The target is a bacterial toxin of the RelE/ParE family, from a type II toxin-antitoxin system.

Target sequence: MPRMGWSVKFLNDAVRKEFKDLPKDIAARFQQIFRLVEEEGPTAVSMPNARHIKNDIWEFRAKGKDGIARGLFVSMRGENYVVLRFFVKKTQQTPPQEIRLAEKRLLEVFNA

Starting nanobody, numbered sequentially along the chain: EVQLVESGGGLVQAGGSLRLSCVASGITFGDGFTAWYRQPPGNERDWVATIISDLTAYADSVKGRFTVSRDNAKNTLYLQMNSLEPEDTATYYCWDLRHQIWGQGTLVTVSS

The two are predicted to dock like this:
Amino acid sequence: MPRMGWSVKFLNDAVRKEFKDLPKDIAARFQQIFRLVEEEGPTAVSMPNARHIKNDIWEFRAKGKDGIARGLFVSMRGENYVVLRFFVKKTQQTPPQEIRLAEKRLLEVFNA
Amino acid sequence: EVQLVESGGGLVQAGGSLRLSCVASGITFGDGFTAWYRQPPGNERDWVATIISDLTAYADSVKGRFTVSRDNAKNTLYLQMNSLEPEDTATYYCWDLRHQIWGQGTLVTVSS
Repeated sequence: MPRMGWSVKFLNDAVRKEFKDLPKDIAARFQQIFRLVEEEGPTAVSMPNARHIKNDIWEFRAKGKDGIARGLFVSMRGENYVVLRFFVKKTQQTPPQEIRLAEKRLLEVFNA
Repeated sequence: EVQLVESGGGLVQAGGSLRLSCVASGITFGDGFTAWYRQPPGNERDWVATIISDLTAYADSVKGRFTVSRDNAKNTLYLQMNSLEPEDTATYYCWDLRHQIWGQGTLVTVSS
């Protein structure tokens, strides 16, 4: 059973481009995390793969040879995990402006 | 038990104002993603307004007339509706993303 009704999706083309622009080793680590989430669901949504940031926003966490990257995401309907933002960071703290951008993008999802 | 309960609906004349409330129990809104939707009689549920953190967004049809806000001390979401029009007639629902729950709705009727 490779899927238990869980999925990881990217919000839009901007997020897909951010993912494609990541270093290849970091992108591969995210893909491993996404597959694990799709196979095991909430069990995989914990350290070291992910952690809670603020309110509805969580982060996927990946390290590569030359850096650290984050994927800010939310859970939709308890079964869809939607990535709102990918970025490479130089510090351990998630910059407040990245959280702000993710919040803004989340508003845009429901602006229909 | 987790609940959202809307109130403040009623009959109002065109040009009038109402303030809707949505009280959460069993959860806290915090700075999370919450929204107002409305369902006109015989129609689909339409998005009205969203708040996350201190960011807000509005449907074009209500922009400038409606204001969404939240009072975390009272665990309550508000929708201030000014300059009401007959087309605003609907059942209004609040929604919380994190818990994926809806309230039962409060009916607003705007007469000519």

All structures here are computed, and each effect on binding is a prediction drawn from those models, not a measurement.

## Round 1: Asp54 to Tyr

Swapping the nanobody's Asp54 to Tyr, in CDR2, has a negative predicted effect. A small acid becomes a large aromatic, but neither version docks reliably, so no contact can explain the drop. The starting design remains the reference, the best design so far.

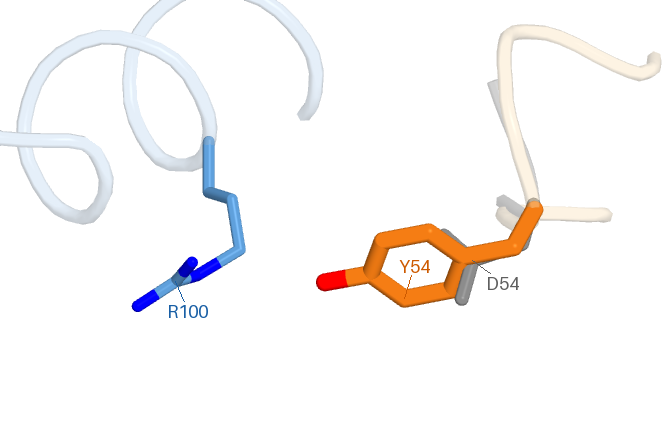
Asp54 to Tyr near target Arg100, with the old side chain in gray, the new one in orange and the target in blue. Each close-up shows one of several predicted models, with close polar atoms joined by dashes; the discussion ignores those that don't recur across predictions.

## Round 2: Tyr58 to Phe

Changing Tyr58 to Phe, also in CDR2, is about neutral for predicted binding. The swap removes only a hydroxyl and leaves the binding mode uncertain. It is not kept.

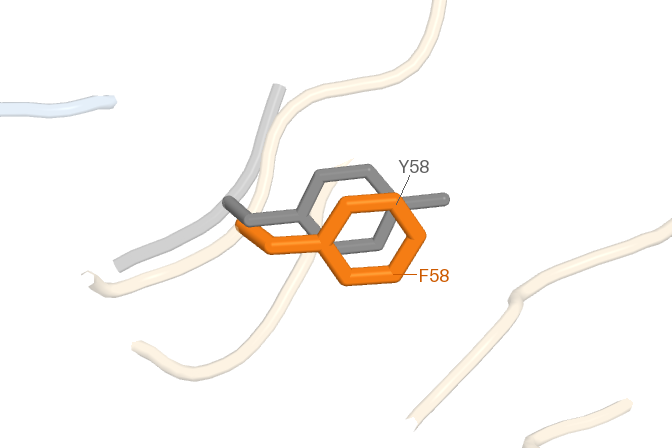
Tyr58 to Phe, with no target residue close enough to draw.

## Round 3: Leu97 to Trp

With Leu97 changed to Trp in CDR3, the nanobody is expected to be a weaker binder. Tryptophan offers more hydrophobic surface, yet the complex still has no dependable arrangement. Leu97 stays.

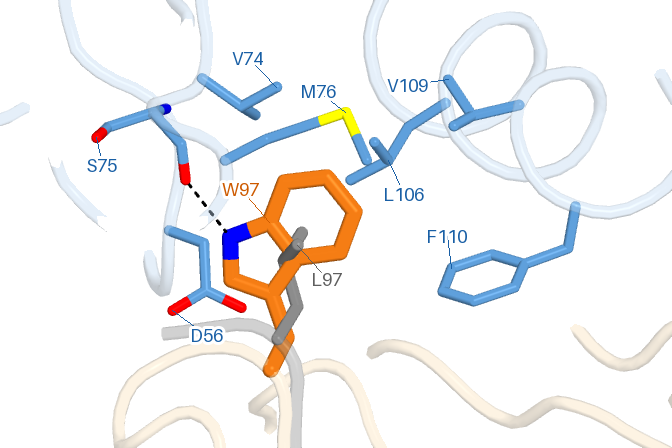
Leu97 to Trp among target residues including Val74, Met76, Leu106 and Phe110.

## Round 4: Ile52 to Met

Ile52 to Met, in CDR2, gives a poorer predicted binder. Trading a branched hydrophobic side chain for a longer, flexible one leaves the docking unresolved, and the swap is dropped.

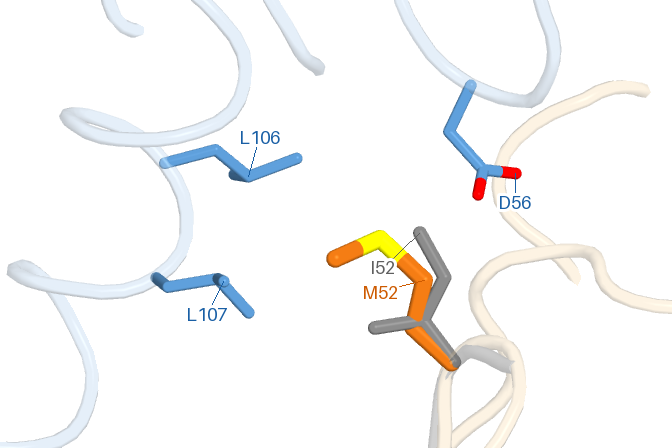
Ile52 to Met near target Asp56, Leu106 and Leu107, with the old binder laid onto the new pose.

## Round 5: Gln100 to Met

For Gln100 to Met, in CDR3, the predicted effect is negative. A polar amide gives way to a greasy side chain of similar length, with no trustworthy contacts to show why that matters. The reference is unchanged.

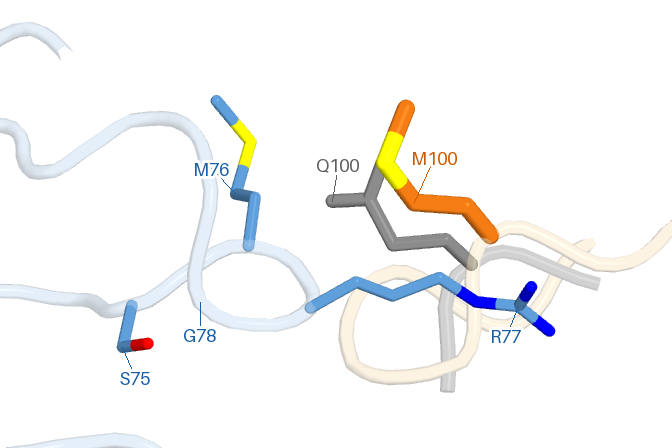
Gln100 to Met beside target Ser75, Met76, Arg77 and Gly78.

## Round 6: Ser53, Leu97 and Gln100

Ser53 to Ala in CDR2, combined with Leu97 to Tyr and Gln100 to Asn in CDR3, is expected to make a weaker binder. The nanobody's placement remains uncertain, and the loss cannot be assigned to any one swap. All three are discarded.

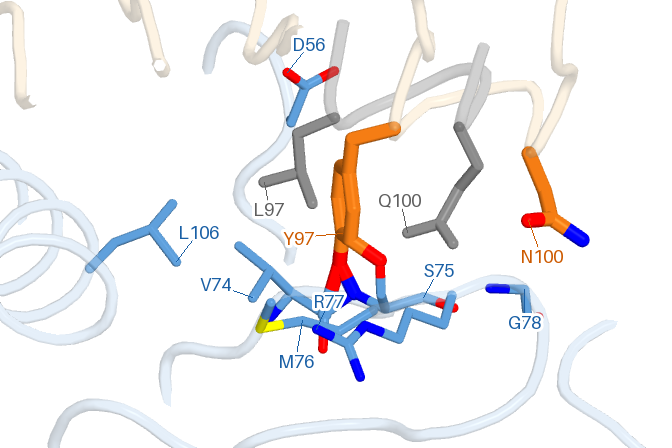
Leu97 to Tyr and Gln100 to Asn near target residues including Asp56, Met76, Arg77 and Leu106.

## Round 7: Thr56 to Ile

Thr56 to Ile, in CDR2, leaves predicted binding roughly where it was. The isoleucine makes no lasting contact with the target, so its extra hydrophobicity appears to go unused. The starting design is still the reference.

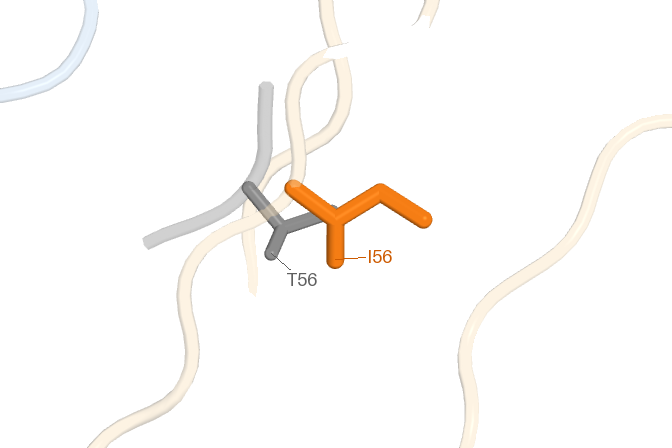
Thr56 to Ile, with no target residue within drawing range.

## Round 8: Ile52 to Asp

Changing Ile52 to Asp produces a poorer predicted binder. A shorter, charged side chain settles the docking no better than methionine did, and it too is set aside.

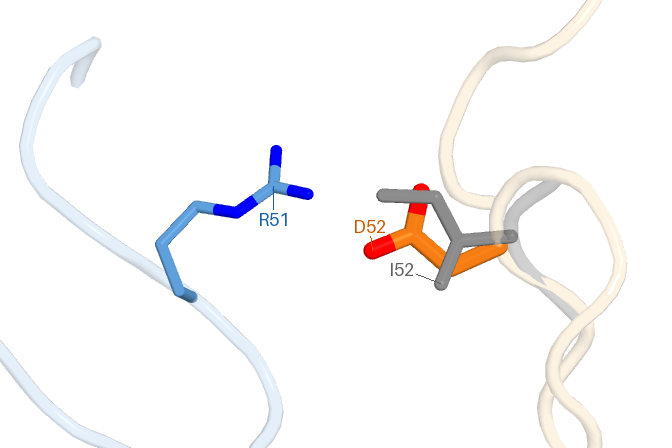
Ile52 to Asp near target Arg51, with the old binder laid onto the new pose.

## Round 9: Ile52 to Gly

The predicted effect of Ile52 to Gly is strongly positive. The complex now takes on a well-defined arrangement, although Gly52 has no consistent contact of its own.

Other residues do the binding. In CDR1, Phe33 lies against the target's Asp56 and its helix residues Glu103, Leu106 and Phe110. In CDR3, Arg98 forms a salt bridge with target Asp56.

Since Ile, Met and Asp all fare worse than Gly, a plausible reading is that a side chain here obstructs the fit, or that CDR2 needs glycine's backbone freedom. The Gly52 design becomes the reference.

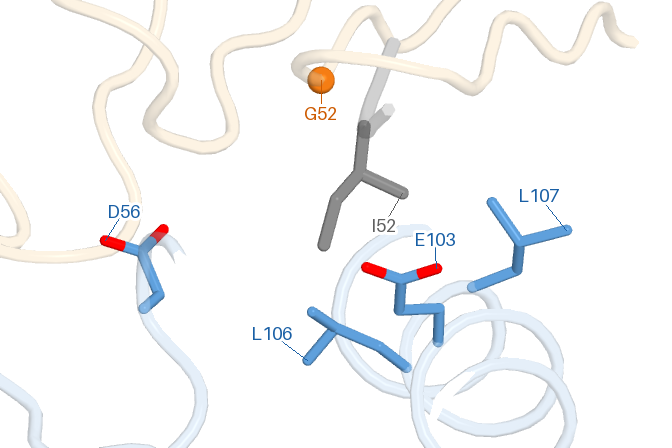
Ile52 to Gly near target Asp56, Glu103, Leu106 and Leu107.

## Round 10: Phe33, Arg98 and Gln100

Phe33 to Leu in CDR1, with Arg98 to Phe and Gln100 to Val in CDR3, gives a much poorer predicted binder. The docking becomes unreliable again.

All three positions touch the target in the reference. Phe33 rests on the helix, and its backbone hydrogen bonds to target Asp56. Arg98 supplies the salt bridge and hydrogen bonds to the backbone of target Asn55 and Arg77, while Gln100 leans on target Met76 and Arg77. Leucine covers less surface than phenylalanine, and phenylalanine cannot pair with an acid, but these costs cannot be separated. None of the swaps is kept.

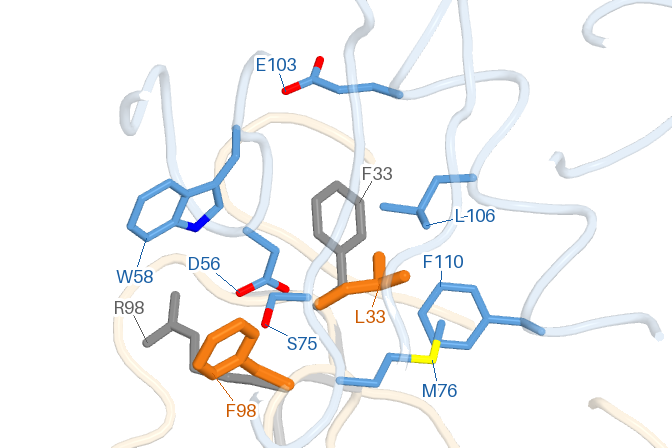
Arg98 to Phe and Phe33 to Leu near target Asp56, Glu103, Leu106 and Phe110, with the variant laid onto the earlier design's pose.

## Round 11: Gln100 to Gly

Gln100 to Gly makes little difference to predicted binding. The glutamine's packing against target Met76 and Arg77 shrinks to a faint brush with Arg77, which suggests that this packing contributes little. The reference keeps Gln100.

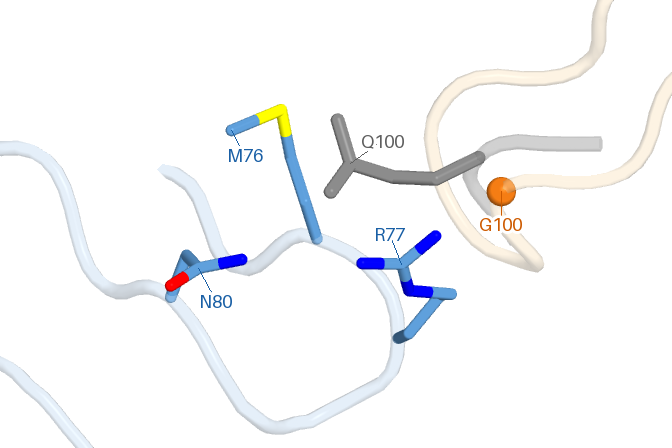
Gln100 to Gly beside target Met76, Arg77 and Asn80.

## Round 12: Ser53 to Gly

Ser53 to Gly, in CDR2, is expected to make a stronger binder. The serine's hydrogen bond to target Asn55 disappears, the glycine holds no regular contact, and the nanobody's Phe33 stops packing against target Asp56.

Those losses do not explain a gain. Perhaps a second consecutive glycine lets the loop sit more comfortably. Gly53 joins Gly52 in the reference.

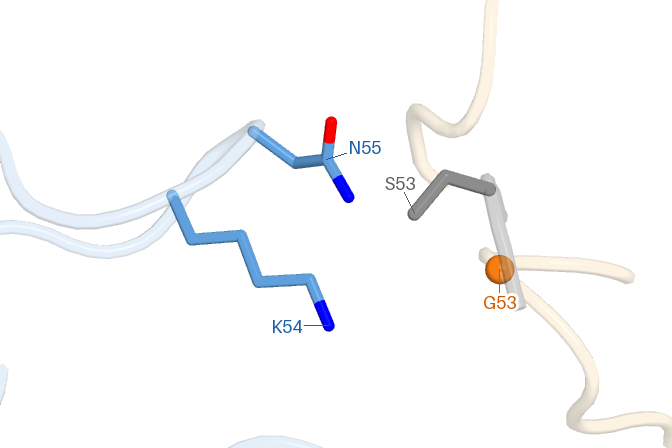
Ser53 to Gly next to target Lys54 and Asn55.

## Round 13: Phe33, Asp54 and His99

Three swaps, Phe33 to Tyr in CDR1, Asp54 to Tyr in CDR2 and His99 to Arg in CDR3, together have a positive predicted effect.

Tyr33 keeps the ring's contacts with target Glu103, Leu106 and Phe110. It gives up target Leu107 and the backbone hydrogen bond to Asp56, but packs against Asp56 and Ile57 and hydrogen bonds to Glu103, a natural partner for a hydroxyl. Tyr54 trades a salt bridge with target Arg100 for broad packing on target Lys54, Ile99, Arg100 and Glu103, plus a backbone hydrogen bond to Glu103. Arg99, like the histidine, only grazes target Arg77.

Elsewhere, the nanobody's Asp31 meets target Asn55, and backbone hydrogen bonds form from Leu55 to target Glu103 and from Arg98 to target Arg77. Its Thr50, Leu55 and Leu97 each lose some packing.

No single swap can take the credit, and all three enter the reference. Tyr54 was unfavorable alone in round 1, so its value may depend on the surrounding sequence.

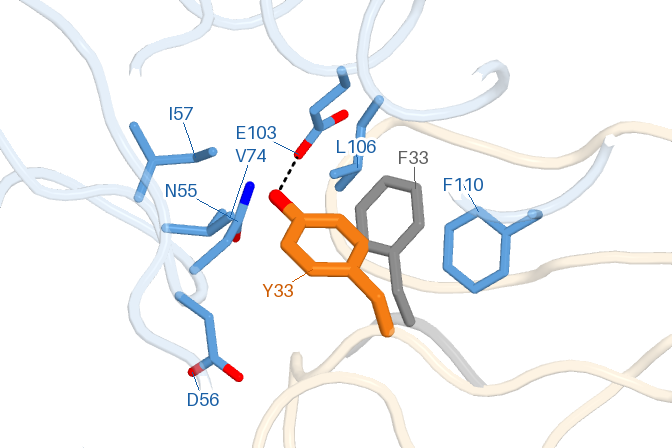
Phe33 to Tyr among target residues including Asp56, Ile57, Glu103, Leu106 and Phe110.

## Round 14: Arg99 to Val

With Arg99 changed to Val, the design is expected to be a much weaker binder. The light touch on target Arg77 vanishes, and the interface shifts elsewhere. The nanobody's Asp31 leaves target Asn55, Tyr33 gains contacts with target Asn55 and Asp56, and Tyr54 hydrogen bonds to target Lys54 instead of packing on it.

So slight a direct contact hardly accounts for the drop. Valine's branching close to the backbone may reshape CDR3 in a way that histidine and arginine do not. Arg99 stays.

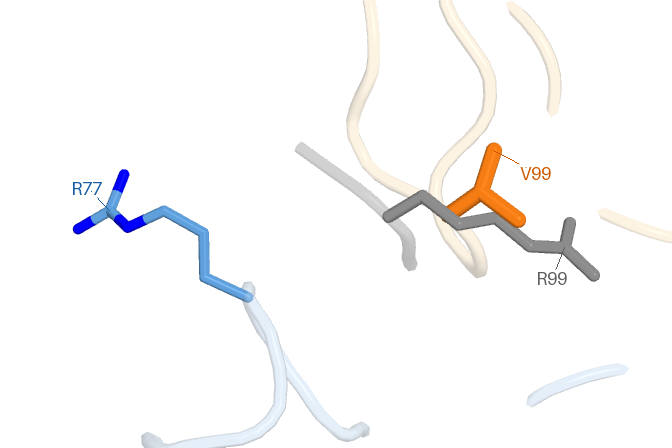
Arg99 to Val near target Arg77.

## Round 15: Trp95 to Ser

Trp95 to Ser, at the base of CDR3, has a strongly negative predicted effect. The tryptophan packs against target Phe110, and with serine there the complex loses its defined arrangement. A small polar group probably cannot cover that aromatic ring, and the tryptophan may also brace the nanobody's own binding face. The swap is rejected.

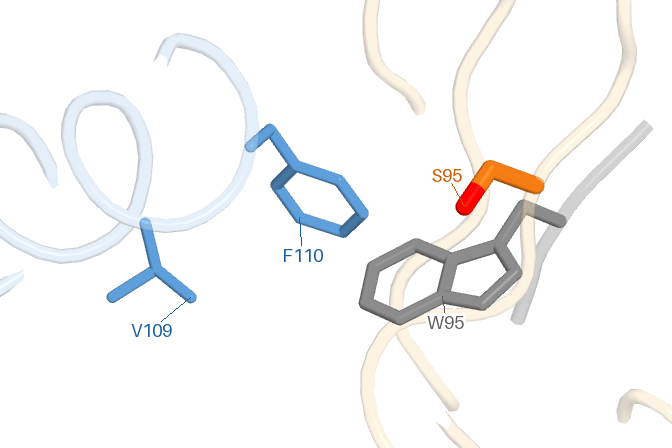
Trp95 to Ser beside target Val109 and Phe110.

## Round 16: Leu55 to Ala

Shortening Leu55 to Ala, in CDR2, yields a far poorer predicted binder. The leucine lies against target Glu103 and Leu107 and hydrogen bonds to Glu103 through its backbone. Alanine keeps none of this.

The nanobody's Tyr33 also loses target Ile57 and its hydrogen bond to Glu103, and Asp31 loses target Asn55. New contacts from Tyr33 and Leu97 to target Asp56 do not compensate. Leucine's bulk seems to seat CDR2 on the helix, and the reference retains it.

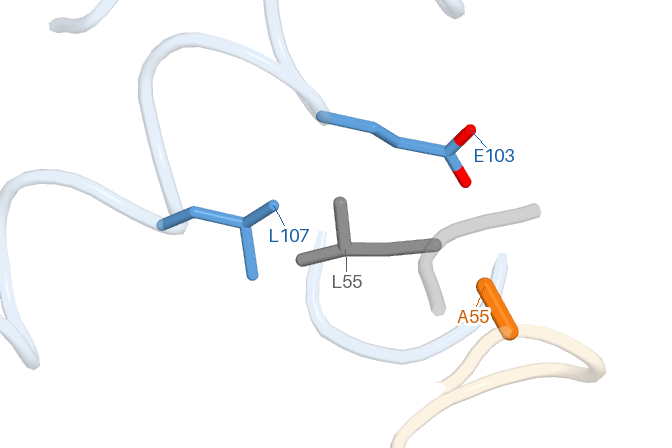
Leu55 to Ala next to target Glu103 and Leu107.

## Round 17: Gly53 to Tyr

The predicted effect of Gly53 to Tyr is sharply negative. Where glycine only skims target Asn55 and Glu103, tyrosine packs on Lys54 and Asn55 and makes a backbone hydrogen bond to Glu103. The nanobody's Gly32, Tyr33 and Leu97 gain contacts too, but its Tyr54 loses target Lys54.

Added contacts need not mean a better fit. With glycine outperforming both serine and tyrosine, this position probably needs space or flexibility. Gly53 stays.

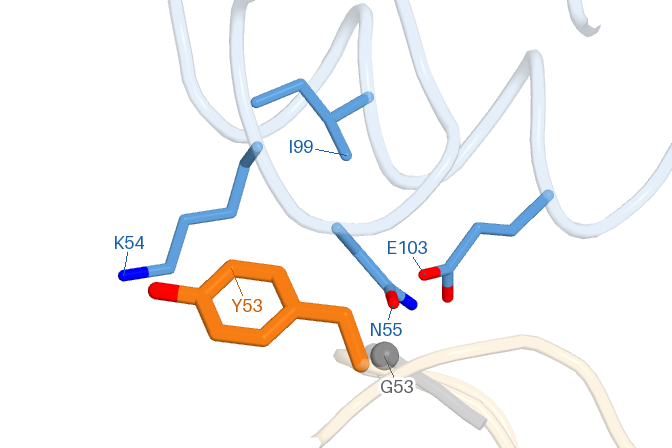
Gly53 to Tyr near target Lys54, Asn55, Ile99 and Glu103.

## Round 18: Gly32, Gly52 and Tyr54

Gly32 to Asp in CDR1, with Gly52 to Asp and Tyr54 to Gly in CDR2, is expected to give a far weaker binder. No reliable docking survives.

In the reference, Gly32 sits at the edge of target Asp56 and Gly52 at the edge of target Glu103, so both new acids could meet repulsion as well as crowding. Removing the Tyr54 ring also takes away its broad packing. Any of these could contribute, and none of the swaps is kept.

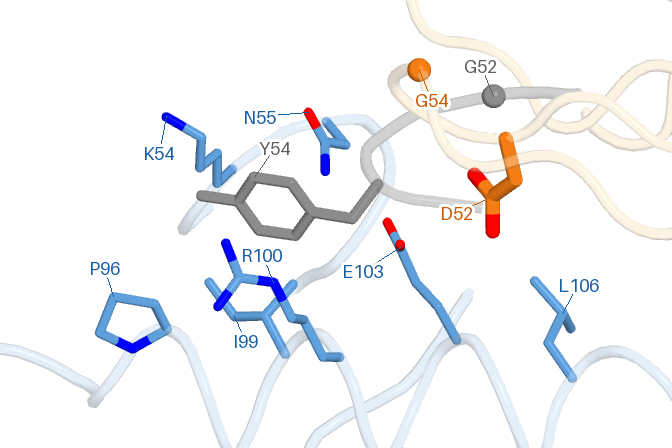
Tyr54 to Gly and Gly52 to Asp near target Lys54, Ile99, Arg100 and Glu103, with the variant laid onto the earlier design's pose.

## The resulting design

The best design overall comes from round 13, carrying Phe33 to Tyr, Ile52 to Gly, Ser53 to Gly, Asp54 to Tyr and His99 to Arg. It is a far better predicted binder than the start, with a confidently modelled interface.

Final sequence: EVQLVESGGGLVQAGGSLRLSCVASGITFGDGYTAWYRQPPGNERDWVATIGGYLTAYADSVKGRFTVSRDNAKNTLYLQMNSLEPEDTATYYCWDLRRQIWGQGTLVTVSS

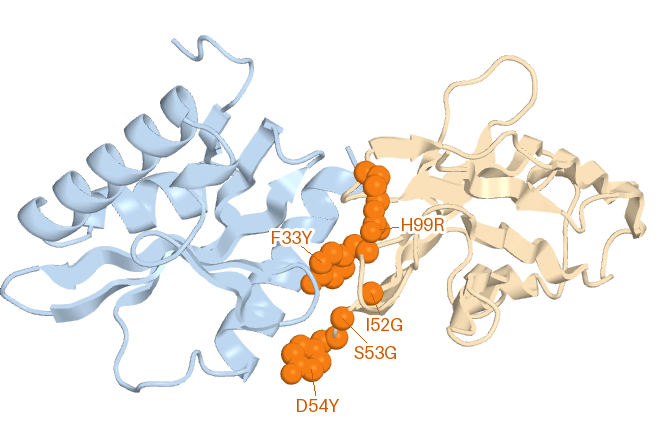
The whole final complex, with the target in pale blue, the binder in pale orange and the side chains that differ from the start as orange spheres.

## What this target wants

The predictions favor aromatic and hydrophobic cover for the target helix bearing Leu106, Leu107 and Phe110. The nanobody's Tyr33, Trp95 and Leu97 gather around Phe110, joined by framework residues Tyr37 and Trp47, while Leu55 covers Leu107. The single swaps most clearly support keeping a large ring at 95 and a sizeable hydrophobic side chain at 55.

Polar contacts complete the modelled interface. Target Glu103 hydrogen bonds with the nanobody's Tyr33 and the backbone of Tyr54 and Leu55, and target Asp56 pairs with the positive charge of Arg98. The support for both tyrosines and for Arg98 comes from their contacts and from combined swaps, so it is less direct.

The models also favor glycine at nanobody positions 52 and 53, and arginine over valine at 99, while the packing of Gln100 appears dispensable. They argue against filling the glycine positions, shrinking Trp95 or Leu55, and, more tentatively, placing acids beside the target's Asp56 and Glu103.